Nanobody mutations against a DUF2188 domain-containing protein

The target is a DUF2188 domain-containing protein from Gammaproteobacteria.

Target sequence: MGFDQKGFLVFRVKQGNAGKWNVMEAGIEKPLASFDTQKDAIEYAHDLGSTKNGSKLEIFNERGVQIAEVDTTSSPRRE

Starting nanobody, numbered sequentially along the chain: QVQLQESGGGLVQSGGSLRLSCAASRNLLNIHVMGWYRQAPGNQRELVASIFHSGNTRYVDSVKGRFTISRDIAENTVYLQMNSLNPEDTAVYYCKGLFSEGDGIVQYWGKGTQVTVSS

Here is the predicted structure of the unmutated complex.
């Protein structure tokens, strides 16, 4: 499940067992990168997703709850 | 809530320069990333440049060496200096910001500003 309905890549920022913040690609077991803080992981993941044609970033808190979904290359809603 | 307001767009001849501004209604110390995107008629919106919390910047290849993203934290404003403009840079330019809000993270977009480059 590395892609959504339109073939967008899905990246995730999740806390790992050692308290590190992992950048993950959906459907891939090995983290792409690990960071001491969620903020650094978000920066890395957003930068990475912005290089892709069609990507989303899902962000989780330390309790494993998804707290954000960010379209990194998609058009925003018209508002 | 955060509001983003772009300004500085307009008509310019090929080879010219423009500086776009994106004013935020909240301080920039709580950002994760601010960026400029553009959309030409018939195309999808594409990234142009980003500035991150760290101060690191990123540019797409088509604008490297011509465009510079920067910020003024005291004025809560992000800028895009666009030099050596050509007709292919014609687009509506949008400011986007990713901010911490309470226990969450929220993405905001500006309304856009038109940049037109004549040959």
């Amino acid at each position: 499940m590395g892609f959504d309905q339109k073939g967008f890549l899905v990246f995730r920022v999740k806390q790992g067992n050692a308290g590190k913040w992992n950048v993950m690609e959906a459907g891939i077991e090995k983290p792409l990168a690990s960071f001491d803080t969620q903020k650094d992981a978000i920066e890395y993941a957003h930068d990475l997703g912005s290089t892709k044609n069609g990507s989303k970033l899902e962000i989780f808190n330390e309790r494993g709850v998804q707290i954000a979904e960010v379209d990194t290359t998609s058009s925003p809603r018209r508002e | 809530q955060v509001q983003l307001q772009e300004s500085g767009g307009g008509l310019v001849q090929s080879g010219g320069s423009l500086r776009l501004s994106c004013a935020a209604s909240r301080n920039l110390l709580n950002i994760h990333v601010m960026g400029w995107y553009r959309q030409a008629p018939g195309n999808q919106r594409e990234l142009v440049a980003s500035i991150f919390h760290s101060g690191n910047t990123r540019y797409v290849d088509s604008v490297k060496g011509r465009f510079t993203i920067s910020r003024d934290i005291a004025e809560n404003t992000v800028y895009l200096q666009m030099n050596s403009l050509n007709p292919e840079d014609t687009a509506v330019y949008y400011c986007k910001g990713l901010f911490s809000e309470g226990d969450g993270i929220v993405q905001y977009w500006g309304k856009g500003t038109q940049v037109t480059v004549s040959s």

All structures and binding effects here come from computation, not from experiment.

1. Engagement of the target by the Ile31Leu/Val33Ile mutant is predicted to weaken. In CDR1, Ile31 only grazes target Lys39, and leucine makes no lasting contact. Ile33 rests against His46 on the target helix, just as valine does. The extra carbon finds no new partner, but these small differences do not really explain the loss.

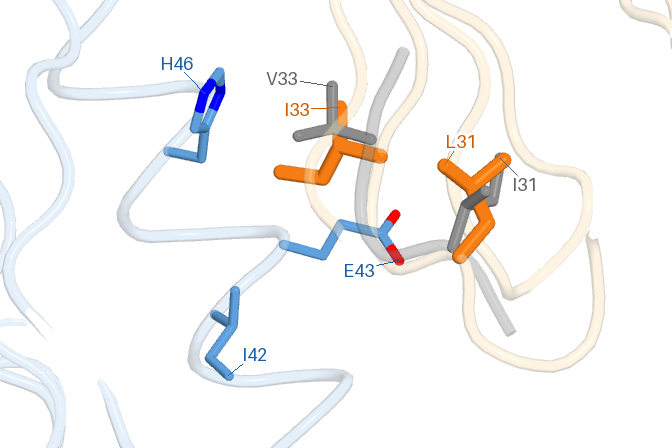
Val33Ile and Ile31Leu near target Ile42, Glu43 and His46, with old side chains in gray, new ones in orange and target residues in blue. Dashes in these pictures mark polar contacts in a single prediction; the discussion ignores those that don't recur across predictions.

2. What His53Gly with Leu98Tyr produces is much weaker predicted binding. In the parent sequence, His53 of CDR2 lies against target Lys39, and Leu98 of CDR3 meets Val70 on a target strand. The mutant cannot be placed reliably. Glycine removes a packing surface and tyrosine brings a bulky, polar-tipped ring to an aliphatic contact, so either could be responsible.

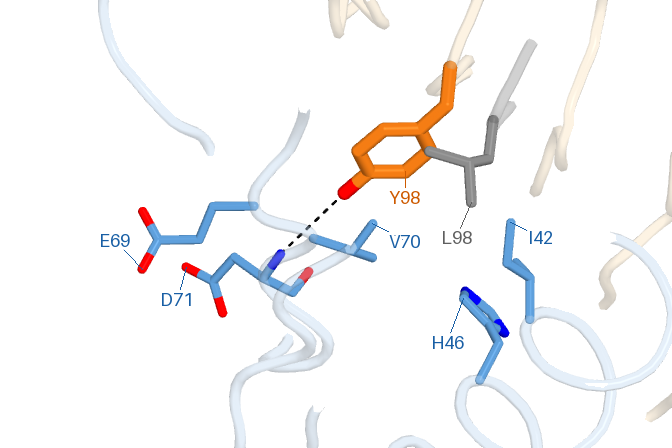
Leu98Tyr with target Ile42, His46, Glu69, Val70 and Asp71.

3. Versus the parent sequence, Val33Pro/Phe52Thr is expected to bind worse. The Phe52 ring in CDR2 covers target Glu43, His46 and Asp47, whereas threonine reaches only Glu43. Pro33 keeps target His46 and adds Glu43, but the nanobody shifts. Its Tyr37, Ser50 and His53 backbone gain hydrogen bonds to target Ser50, Asp47 and Glu43, respectively, while its Ser54 and Asn56 lose theirs to Glu43 and its His32 leaves target Ile42. The new bonds apparently do not repay the lost fit.

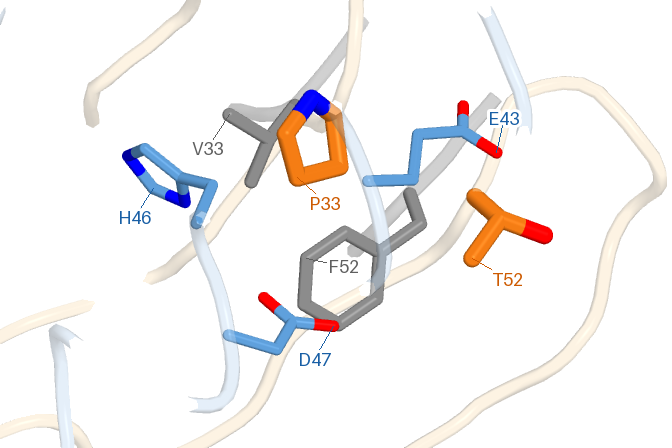
Phe52Thr and Val33Pro with target Glu43, His46 and Asp47.

4. Leu29Asp with Leu98Trp sharply lowers predicted affinity, and no dependable model of the complex emerges. Leu29 of CDR1 merely brushes target Lys39, so it has little contact to lose. I suspect the indole at 98 is too large for the space by target Val70, though the aspartate could also disturb CDR1.

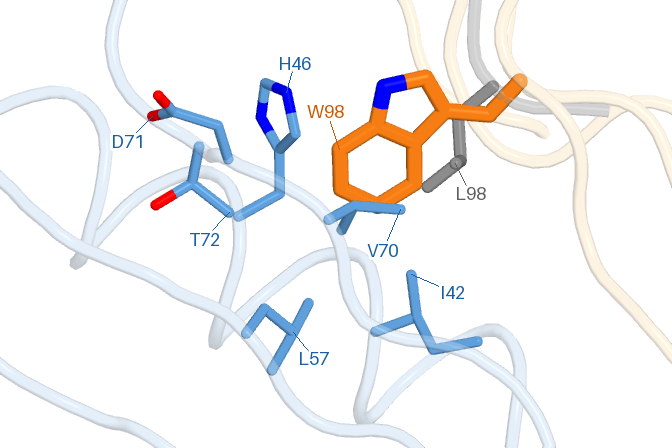
Leu98Trp among target Ile42, His46, Leu57, Val70, Asp71 and Thr72.

5. With His53Tyr and Ser54Asn, modelled engagement of the target declines. Tyr53 preserves the contact with target Lys39 and adds a hydrogen bond to Asp40, and Asn54 bonds to target Glu43 as serine does. Nanobody Lys96 also gains a bond to the backbone of target Asp71. The contacts do not account for this outcome, a reminder that added hydrogen bonds need not pay for the water they displace.

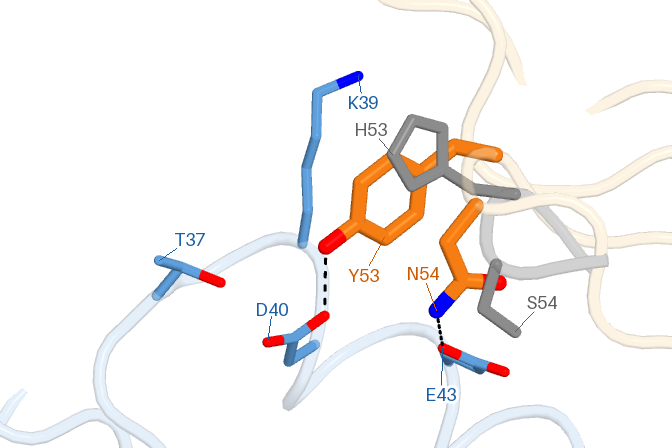
His53Tyr and Ser54Asn with target Thr37, Lys39, Asp40 and Glu43.

6. Phe52His and Ser54Tyr together give weaker predicted binding, and the mutant's position on the target is uncertain. Histidine offers a smaller, more polar ring where Phe52 spreads across the target helix. Tyrosine probably cannot set its hydroxyl where the short Ser54 meets target Glu43.

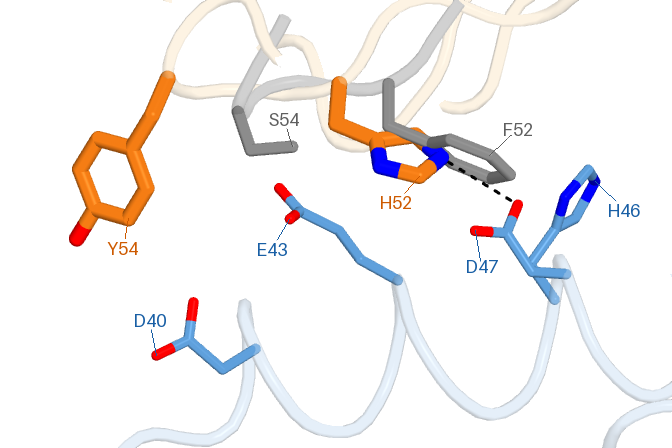
Phe52His and Ser54Tyr with target Asp40, Glu43, His46 and Asp47.

7. Against the parent sequence, Ser54Trp/Leu98Tyr is computed to bind far worse. With no trustworthy arrangement to inspect, we can only reason from what is replaced. Large rings take over both the serine that bonds to target Glu43 and the leucine that touches target Val70, and could crowd either site.

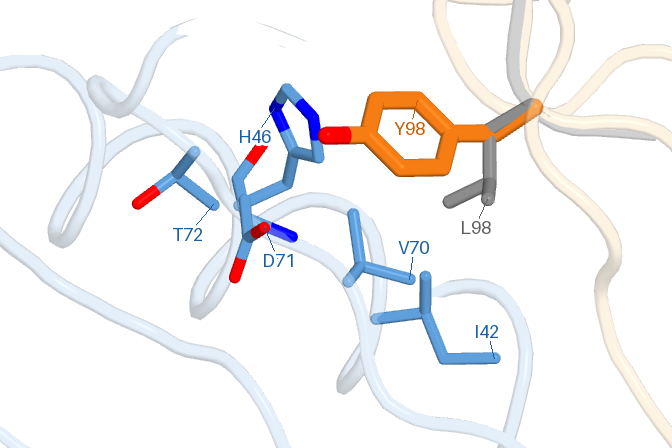
Leu98Tyr, overlaid on the earlier design's pose, with target Ile42, His46, Val70, Asp71 and Thr72.

8. Ile31Ser with Gly104Tyr improves predicted affinity. Ser31 stays as marginal to target Lys39 as isoleucine was. In CDR3, Gly104 hardly reaches target Ile67, but tyrosine lays its ring against that hydrophobic side chain, and neighbouring Ile105 gains a main-chain hydrogen bond with the Ile67 backbone. The contacts point to Tyr104 securing the loop along this strand, although the mutations are not tested separately. This mutant becomes the parent sequence.

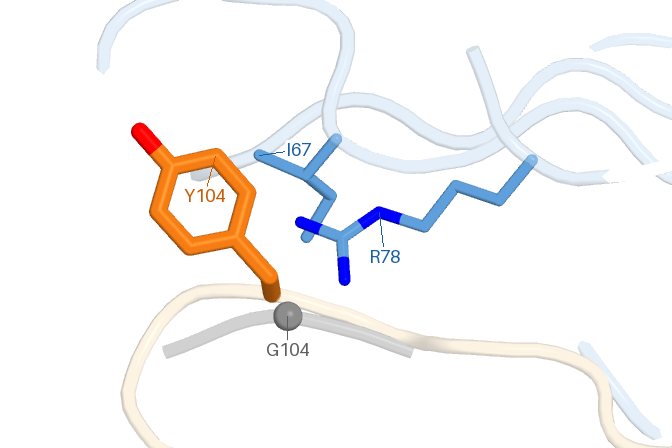
Gly104Tyr with target Ile67 and Arg78.

9. For Leu98Phe/Asp103Asn, predicted engagement falls steeply, leaving no convincing complex. Asp103 in CDR3 has only glancing contact with target Arg63 and Ile67, though losing its charge near the arginine may matter. Phenylalanine lacks tyrosine's hydroxyl, so if position 98 is the cause, ring size or shape is a likelier problem than polarity.

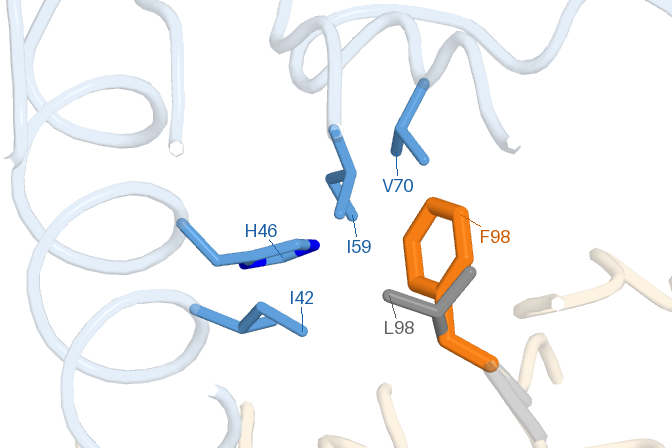
Leu98Phe, overlaid on the earlier design's pose, with target Ile42, His46, Ile59 and Val70.

10. The result of Phe52Tyr with Ser54Arg is weaker modelled binding. Tyr52 still leans on target Glu43 and His46, and adds hydrogen bonds to His46 and the Asp47 backbone. Nanobody His32 and Gln107 also gain bonds, to target Lys39 and the Asp71 backbone. Arg54, however, gives up serine's bond to target Glu43 and only skims that residue and Asp40. Its charge suits this acidic patch, but it may be too long to use it from here.

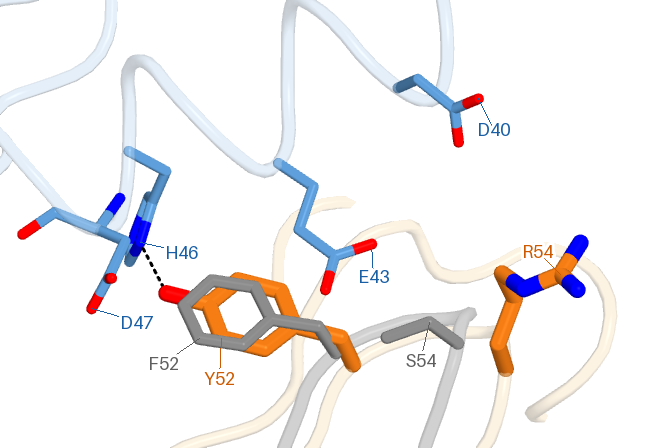
Phe52Tyr and Ser54Arg with target Asp40, Glu43, His46 and Asp47.

11. Compared with the parent sequence, Arg58Asn/Ile105Arg is predicted to bind much worse, and it has no well-defined placement. Asparagine cannot keep the salt bridge from Arg58 in CDR2 to target Asp47. Ile105 nestles against target Ile59, Ile67 and Ala68, a hydrophobic patch where arginine's charge would be costly to bury. Either change could do the damage.

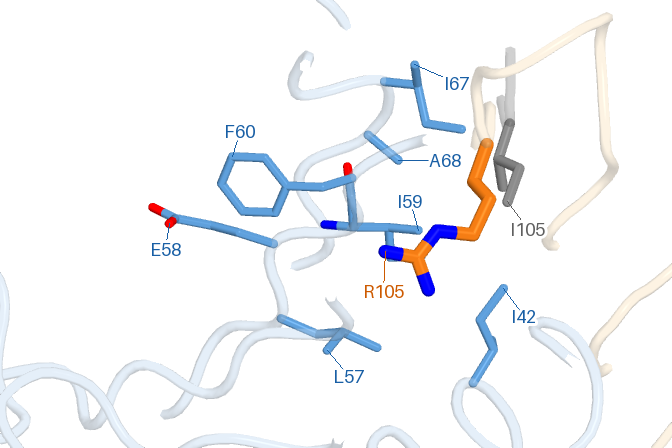
Ile105Arg, overlaid on the earlier design's pose, with target Ile42, Leu57, Glu58, Ile59, Phe60, Ile67 and Ala68.

12. Ser31Ala with Tyr104Asp reduces computed affinity. Position 31 remains at the fringe of target Lys39. Asp104 scarcely meets target Ile67, and the backbone bond from nanobody Ile105 to Ile67 disappears. This reverses the contacts gained in mutant 8, supporting the idea that the ring helps hold CDR3 against the strand.

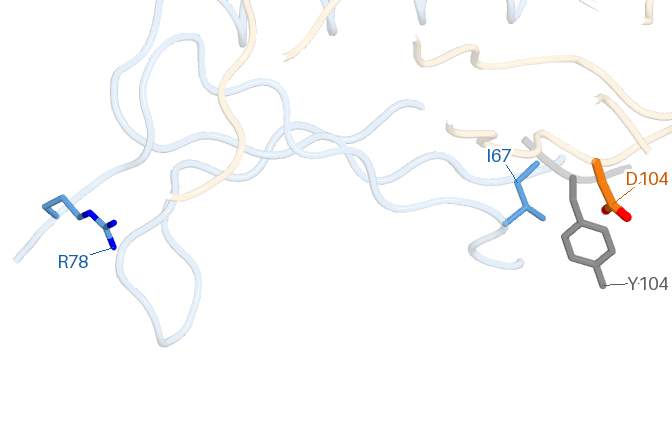
Tyr104Asp with target Ile67 and Arg78.

13. Engagement by the Leu29Pro/Leu98Tyr mutant drops heavily in the prediction, and its binding mode is unresolved. Leu29 is peripheral to target Lys39, although proline could distort CDR1. The simpler reading is that an aromatic residue again fits poorly where leucine meets target Val70.

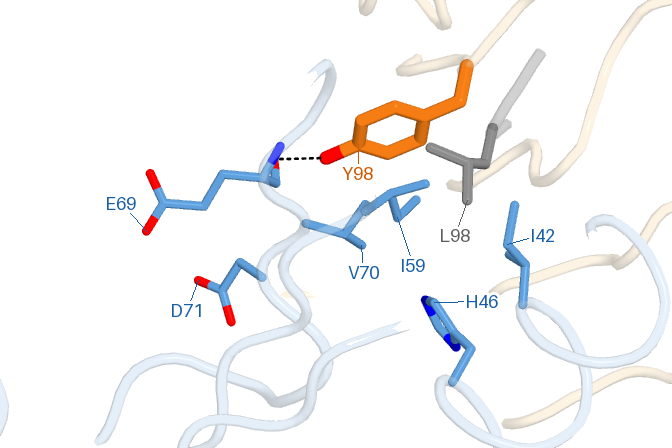
Leu98Tyr with target Ile42, His46, Ile59, Glu69, Val70 and Asp71.

14. What His53Lys and Tyr104Asp yield is far weaker predicted binding, without a credible docked structure. In this parent sequence, His53 contacts target Lys39 and Glu43 and hydrogen-bonds to Asp40 and Glu43. Lysine loses the ring and brings a positive charge near target Lys39, while aspartate removes the cover over target Ile67. Mutant 12 also carries Asp104 and suffers less, suggesting that Lys53 adds a penalty.

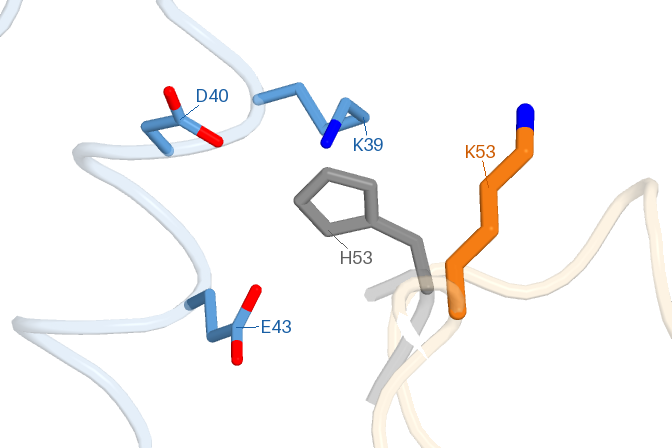
His53Lys with target Lys39, Asp40 and Glu43.

15. Versus the parent sequence, Asn30Leu/Arg58Tyr is expected to bind about equally well, and it is not carried forward. Position 30 in CDR1 loses a faint contact with target Lys39. Tyr58 trades the salt bridge to target Asp47 for contact with Ser50 and Thr51 and a hydrogen bond to the Ser50 backbone. Nanobody Tyr37 and Lys96 gain bonds to the backbone of target Thr72 and Asp71, respectively. The salt bridge therefore seems replaceable when other contacts compensate.

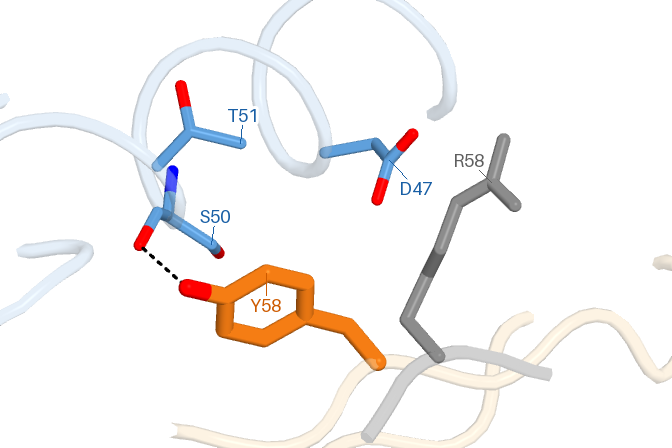
Arg58Tyr with target Asp47, Ser50 and Thr51.

16. Leu98Tyr with Val106Pro greatly weakens predicted affinity, and the complex cannot be modelled with any certainty. Val106 has no persistent target contact, but proline could bend CDR3 right beside Ile105. Tyrosine again replaces the leucine at target Val70, and the same outcome with such different companion mutations makes it the stronger suspect.

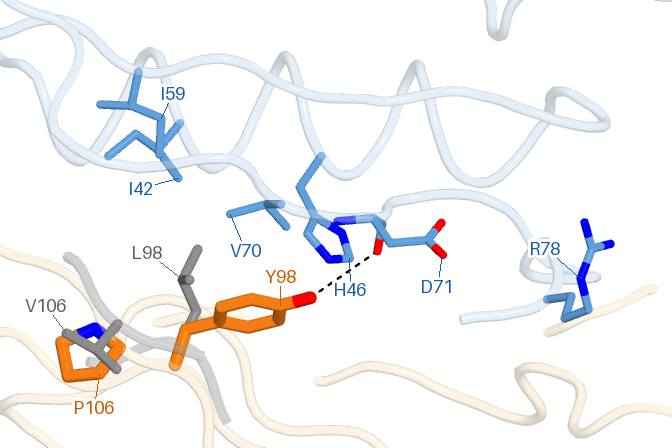
Leu98Tyr and Val106Pro with target Ile42, His46, Ile59, Val70, Asp71 and Arg78.

17. Engagement by the Phe52Tyr/Thr57Ile mutant is predicted to strengthen. Tyr52 keeps the ring's coverage of target Glu43, His46 and Asp47 and adds hydrogen bonds to His46 and the Asp47 backbone. Neither residue at 57 in CDR2 holds a target contact, though isoleucine could help indirectly by shaping the loop. The contrast with mutant 10 suggests that Arg54 masked a useful tyrosine there. Both mutations enter the parent sequence.

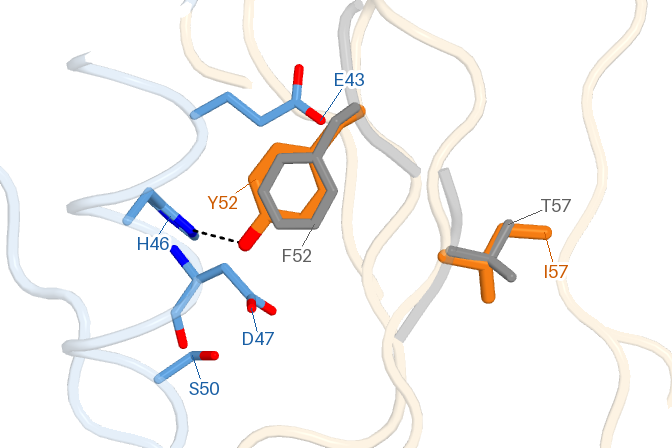
Phe52Tyr and Thr57Ile with target Glu43, His46, Asp47 and Ser50.

18. Leu29Ser with Asn56Arg produces tighter predicted binding. Ser29 just brushes target Lys39, with which leucine has no stable contact in this parent sequence. In CDR2, Arg56 exchanges asparagine's hydrogen bond to target Glu43 for a salt bridge with Asp47, and nanobody Arg58 settles against Asp47 as well. Better charge pairing is the likely explanation, though Ser29 may contribute. Both mutations are kept.

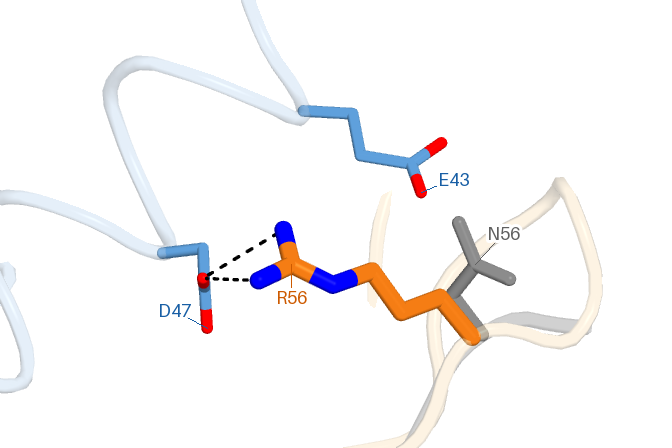
Asn56Arg with target Glu43 and Asp47.

Mutant 18 is the best design overall, carrying Leu29Ser, Ile31Ser, Phe52Tyr, Asn56Arg, Thr57Ile and Gly104Tyr. It is predicted to bind far better than the starting nanobody, with a confidently modelled interface.

Final sequence: QVQLQESGGGLVQSGGSLRLSCAASRNLSNSHVMGWYRQAPGNQRELVASIYHSGRIRYVDSVKGRFTISRDIAENTVYLQMNSLNPEDTAVYYCKGLFSEGDYIVQYWGKGTQVTVSS

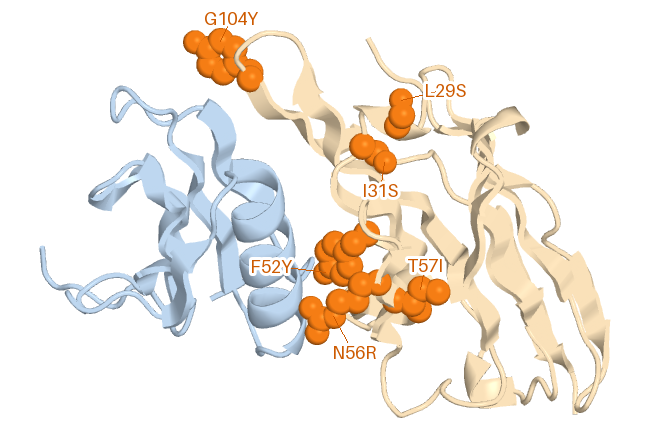
The whole final complex, with the target in pale blue, the nanobody in pale orange and side chains that differ from the start as orange spheres.

The predictions favor a binder that meets the target's helix with rings and polar groups. Nanobody Tyr52 covers target Glu43, His46 and Asp47 and hydrogen-bonds there, a small Ser54 bonds to Glu43, and Arg56 and Arg58 pair with Asp47, although tyrosine appears tolerable at 58. Nanobody His32 and His53 flank target Lys39, with His32 also reaching Ile42, while its Val33 and Lys96 meet target His46.

On the target's strands, the predictions favor well-fitted hydrophobic side chains: Leu98 against target Val70, Tyr104 over target Ile67, and Ile105 on target Ile59, Ile67 and Ala68, with its backbone bonded to Ile67. They argue against aromatics at nanobody position 98, larger residues at 54, smaller ones at 52, replacing His53, and putting charge at 104 or 105. Because every mutant pairs two changes, these preferences remain inferences, best supported at position 98.